The target was 2-amino-4-hydroxy-6-hydroxymethyldihydropteridine diphosphokinase from a Gammaproteobacteria bacterium.

Target sequence: MANVYLSIGSNIQRATNISNGISALKKQFPSLQCSPVYESVAVGFSGDNFYNLVAHFSTSQSIAAVCRILTEIEDQNGRNRNTPKFSARTLDLDLLLYDEQIITSDKLTLPRPEIYTNAFVLRPLADIAGHLVDPIKKQTYEQLWKAFKSASQKLWKIALPLEDL

Starting minibinder, 90 residues: MSYSKTIKKDLGDYQIVAYLEYDKNGNLDELQANLVPKSNPEKVLLAGLFDIDNIKAHFIEKKDEVVEDAPTAEEFMEKVEKVAKEKLGL

All structures and binding outcomes described here were computed predictions, not measurements.

## Step 1: Y19→F

The predicted consequence of Y19→F was stronger binding. On the binder's second strand, Y19 had rested against target K157 and I158 and hydrogen-bonded to the backbone of A159. Phenylalanine gave up that bond but packed against all three residues, suggesting that the ring mattered more than its hydroxyl. This design became the reference, the best so far and the base for the next replacement.

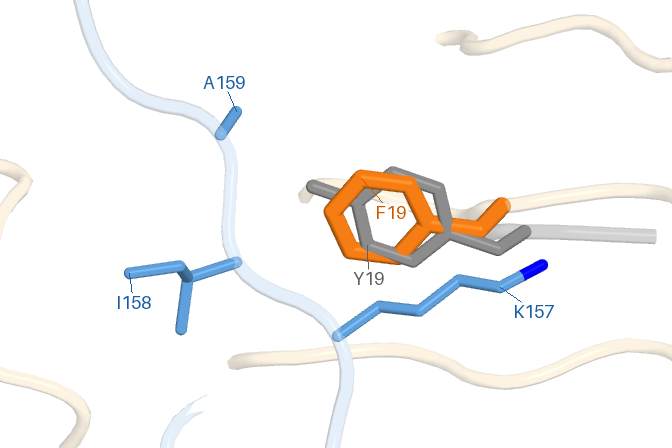
Y19→F beside target K157, I158 and A159, with the old side chain in gray, the new one in orange and target residues in blue. Dashes in these pictures mark polar contacts in a single prediction; some don't hold up in repeat predictions, and the text doesn't count them.

## Step 2: A47→R

Next came A47→R, which sharply diminished predicted binding. The small A47, on the binder's fourth strand, had touched target W156. With arginine there, the binder could not be placed reliably, perhaps because a long side chain did not fit so close to the tryptophan. The reference kept its alanine.

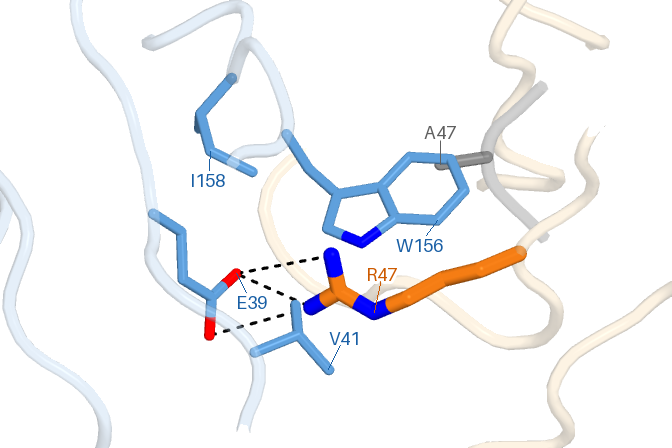
A47→R with target E39, V41, W156 and I158.

## Step 3: N34→Q/I60→Y

Under N34→Q/I60→Y, modelled binding was far worse. Binder N34, on the third strand, had hydrogen-bonded to the backbone of target K157, while binder I60, on the fifth, had leaned on target W156. Both replacements added bulk, and no dependable binding arrangement emerged. Either could have been responsible, and neither was kept.

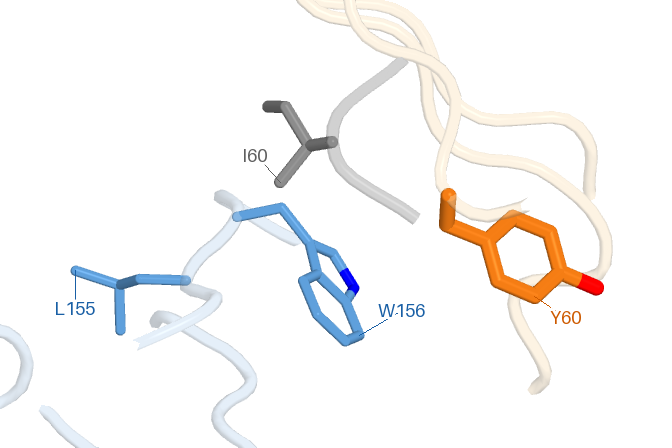
I60→Y near target L155 and W156, with the variant laid onto the reference's pose.

## Step 4: Q32→K/A47→R

Carrying Q32→K/A47→R, the binder was predicted to attach much less firmly. Its third-strand Q32 had lain against target W156 and K157 and hydrogen-bonded to the latter's backbone. The variant had no trustworthy position on the target and was dropped. Since A47→R had already caused a large loss alone, this step said little about the lysine.

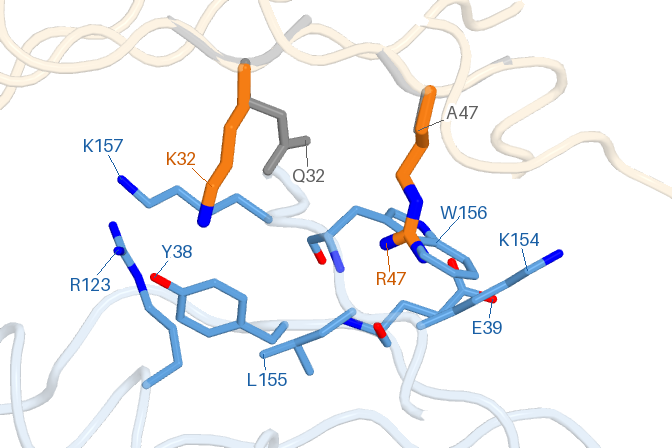
Q32→K/A47→R overlaid on the reference's pose, among target residues including R123, W156 and K157.

## Step 5: Q32→E

The computed outcome of Q32→E for target engagement was a large loss. Glutamate has nearly the shape of glutamine, but it is charged and lacks the amide NH₂ that can donate a hydrogen bond. Losing the bond to the backbone of target K157 could explain why the complex became uncertain. Binder Q32 stayed.

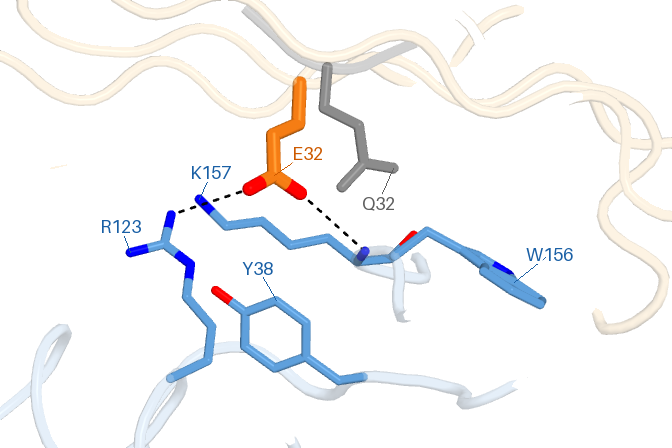
Q32→E with target Y38, R123, W156 and K157.

## Step 6: N34→E

N34→E in the binder was expected to lower affinity greatly. The asparagine had bonded to the backbone of target K157, whereas the variant gave no reliable contacts to inspect. That backbone probably suited a short, neutral amide better than a longer acid. The reference was unchanged.

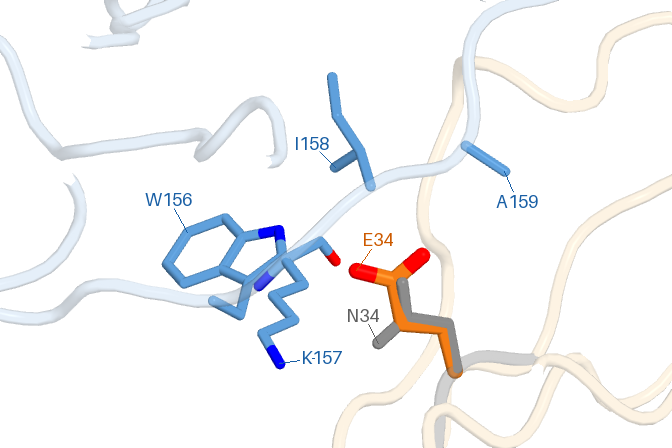
N34→E superimposed on the reference's pose, beside target W156, K157, I158 and A159.

## Step 7: E42→Q

With E42→Q, predicted binding was roughly preserved. In the reference, this binder loop residue hydrogen-bonded to target Y51 and touched L160. Glutamine lost the bond but lay against both L160 and P161 of the target, apparently an even trade. The replacement was not carried forward.

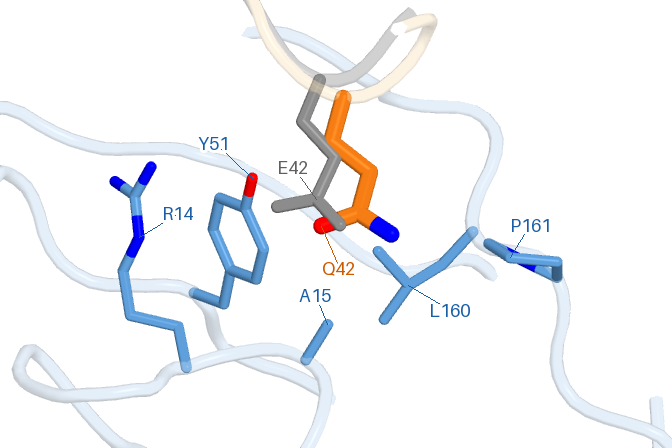
E42→Q with target R14, A15, Y51, L160 and P161.

## Step 8: E21→K

This step examined E21→K, and modelled binding was essentially unaffected. On the binder's second strand, E21 had formed salt bridges with target R123 and K157 while sitting near the negative D127. Lysine lost the bridges and sat near the positive R123 instead. Relief from the repulsion by D127 may have offset the cost, though the contacts did not fully explain the tolerance. The reference retained E21.

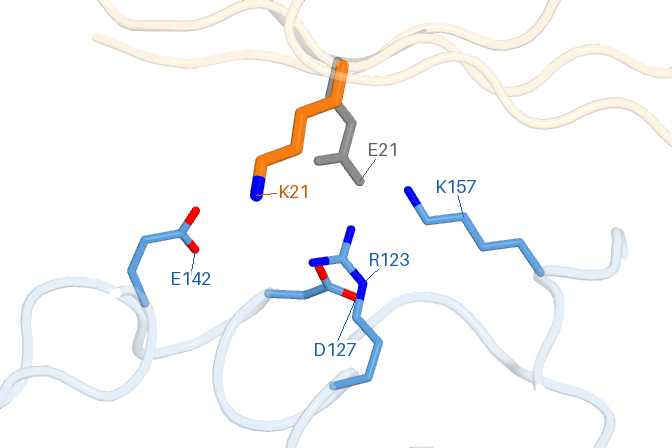
E21→K among target R123, D127, E142 and K157.

## Step 9: N34→Y

Under N34→Y, computed binding was much worse. A bulky ring took the place of the small amide that had bonded to the backbone of target K157, and the binder no longer docked convincingly. As with glutamate, the likely trouble was a side chain unable to make that bond in the same space. Binder N34 remained.

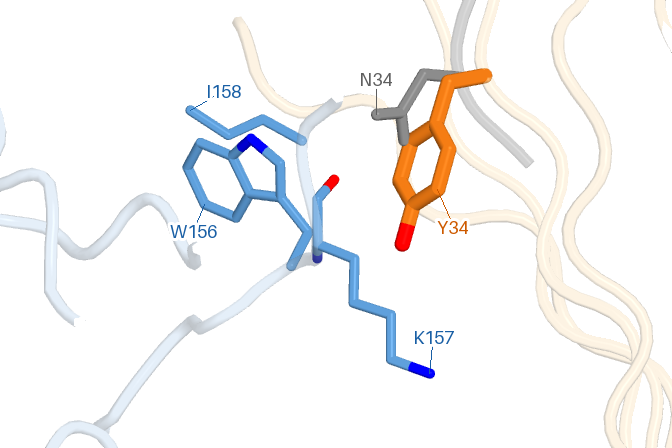
N34→Y laid onto the reference's pose, next to target W156, K157 and I158.

## Step 10: Q32→N

With Q32→N, the binder was expected to hold the target far less firmly. Asparagine kept the amide but was one carbon shorter, and the binder's placement became unreliable. Together with Q32→E, this suggested that bonding to the backbone of target K157 took both glutamine's chemistry and its reach. The replacement was discarded.

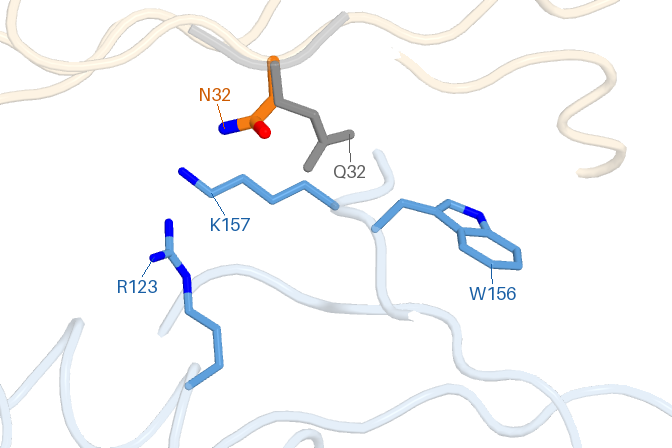
Q32→N with target R123, W156 and K157.

## Step 11: E21→K/E42→K

The outcome of E21→K/E42→K was a steep loss in predicted engagement. Binder E21 had paired with target R123 and K157, and binder E42 had contacted target Y51 and L160. No well-defined complex survived the double charge reversal. Because E21→K alone was tolerated, the cause was probably E42→K or the combined shift toward positive charge. Both glutamates stayed in the reference.

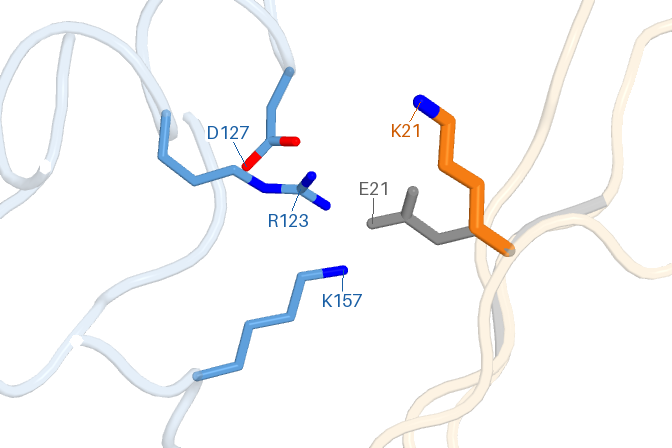
E21→K from the double variant, overlaid on the reference's pose near target R123, D127 and K157.

## Step 12: E30→A

E30→A was expected to lower the binder's affinity. On its third strand, E30 had formed a salt bridge with target R123, while alanine made no lasting contact. This bridge seemed to contribute more than those of binder E21, possibly because E30 had no comparable repulsion from the target to offset it. Alanine was not adopted.

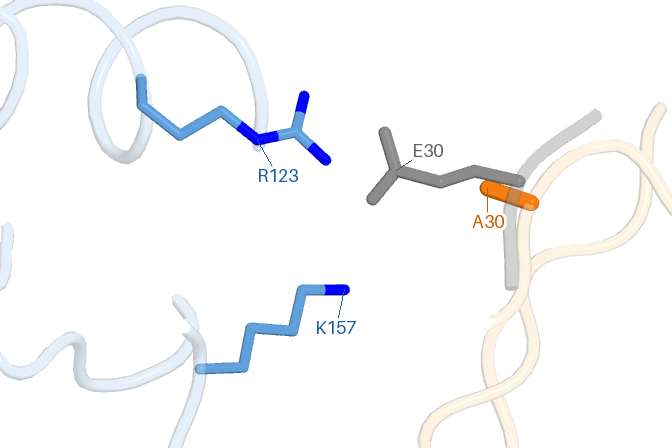
E30→A with target R123 and K157.

## Step 13: A47→L

The consequence of A47→L was greatly weakened binding in the prediction. Leucine might seem a natural partner for target W156, which the alanine had touched, yet it left the binder without a credible placement. With charged and hydrophobic replacements both faring badly, limited space was the simplest explanation. Binder A47 was retained.

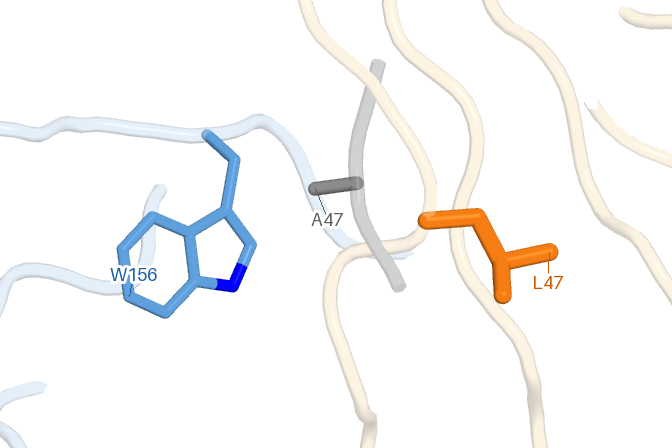
A47→L beside target W156.

## Step 14: F19→T

Here the replacement was F19→T, and it strongly diminished computed binding. The binder's phenylalanine had covered target K157, I158 and A159, but with threonine the complex could not be modelled with confidence. Tyrosine and phenylalanine had both supported an interface, so this stretch appeared to need a broad ring. The reference kept F19.

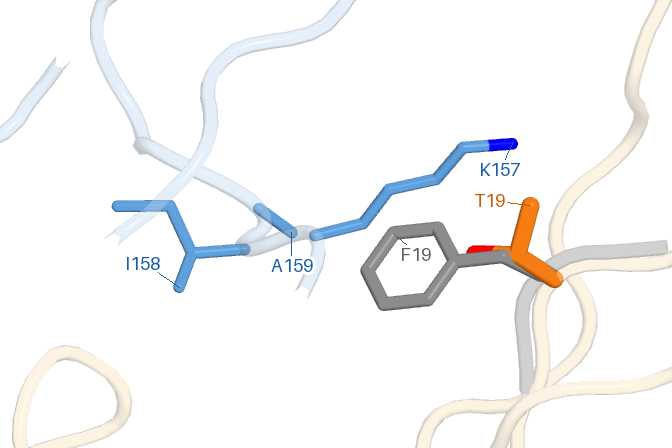
F19→T superimposed on the reference's pose, alongside target K157, I158 and A159.

## Step 15: L46→I

Under L46→I, predicted binding was better. Neither residue at this position on the binder's fourth strand touched the target consistently, so the contacts did not explain the gain. Isoleucine branches close to the backbone and tends to favor β-strands, and it may have steadied the strand carrying binder A47. The design with Y19→F/L46→I became the reference.

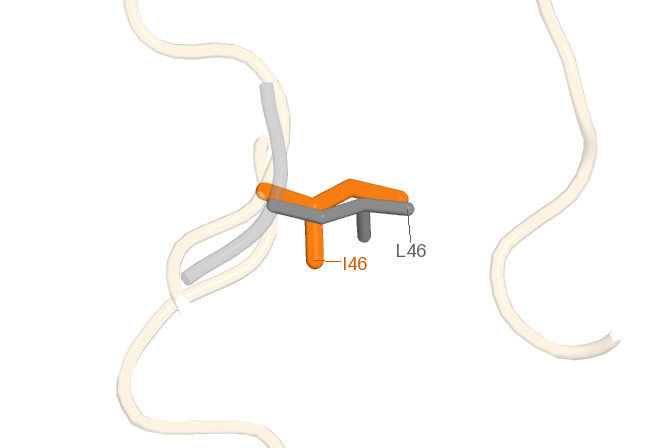
L46→I, with no target residue near enough to be drawn.

## Step 16: K62→M

Carrying K62→M, the binder was modelled as attaching much less firmly. Its loop residue K62 had made no persistent target contact, and methionine reached target W156. However, neighboring binder E61 lost both its own contact with W156 and its salt bridge to target K154. The new contact seemed to displace more useful ones, and the reference kept K62.

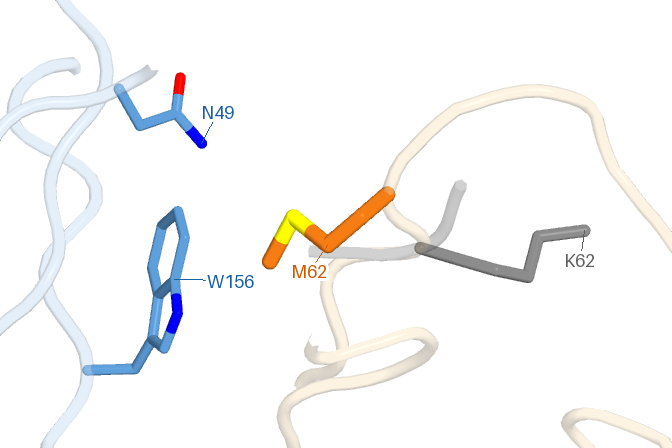
K62→M with target N49 and W156.

## Step 17: L31→F/E42→Y

The outcome of L31→F/E42→Y for predicted engagement was an improvement. Binder position 31, on the third strand, had no stable target contact before or after. In the binder's loop, Y42 exchanged glutamate's hydrogen bond to target Y51 for packing against A15, Y51, L160 and P161, a largely nonpolar patch that plausibly suited a ring.

The binder also shifted on the target. Its E30 gained a hydrogen bond to target W145, and its L49 and H58 met target K154. Meanwhile its F19 left target I158 and A159, and its E61 lost the salt bridge to target K154. Neither replacement was tested alone, so the gain belonged to the pair, and both entered the reference.

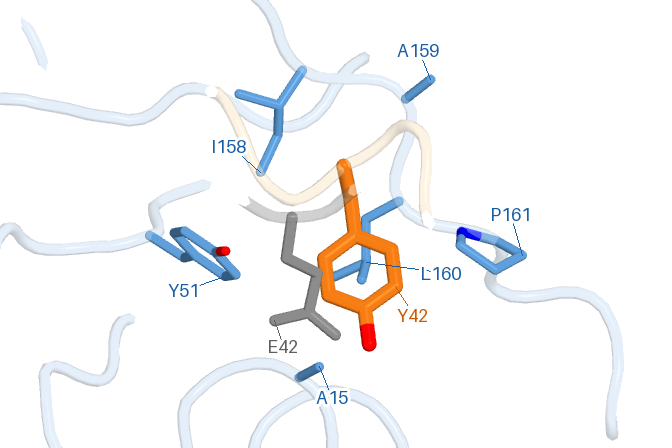
E42→Y with target A15, Y51, I158, A159, L160 and P161.

## The final design

The best design overall carried Y19→F/L31→F/E42→Y/L46→I. It was predicted to bind far better than the starting design, with a confidently modelled interface.

Final sequence: MSYSKTIKKDLGDYQIVAFLEYDKNGNLDEFQANLVPKSNPYKVLIAGLFDIDNIKAHFIEKKDEVVEDAPTAEEFMEKVEKVAKEKLGL

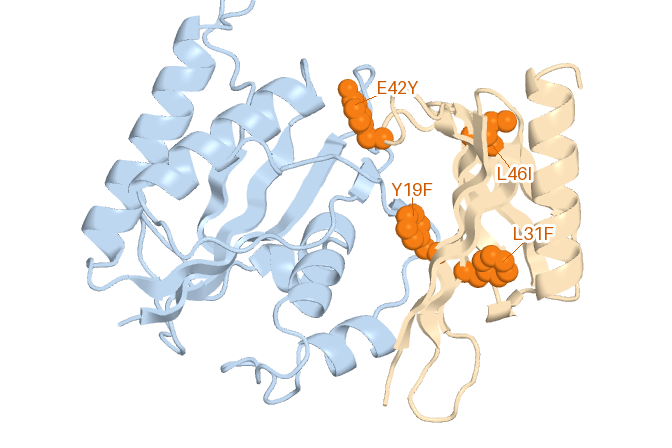
The whole final complex, with the target in pale blue, the binder in pale orange and the side chains that differ from the start as orange spheres.

## What this target wants from a binder

The predictions favored a close fit around target W156 and K157. Binder Q32 and N34 hydrogen-bonded to the K157 backbone, and every variant that altered either fared far worse, even when the change looked conservative. Target W156 was met by binder V44, A47, L49 and I60, with small alanine preferred at position 47. Binder position 19 favored an aromatic ring against target K157, with phenylalanine ahead of tyrosine.

Around that center, the predictions favored glutamate at binder position 30 to pair with target R123, while binder position 21 was more forgiving. They also favored binder Y42 against the target's Y51, L160 and P161 patch, in combination with binder F31, and isoleucine at binder position 46 despite its lack of direct contact.

The changes to avoid, by the same predictions, were extra bulk at binder position 47, altered length or chemistry at 32 and 34, loss of the ring at 19 or the acid at 30, lysines at both 21 and 42, and methionine at 62, where a new hydrophobic contact came with the loss of a neighbor's interactions.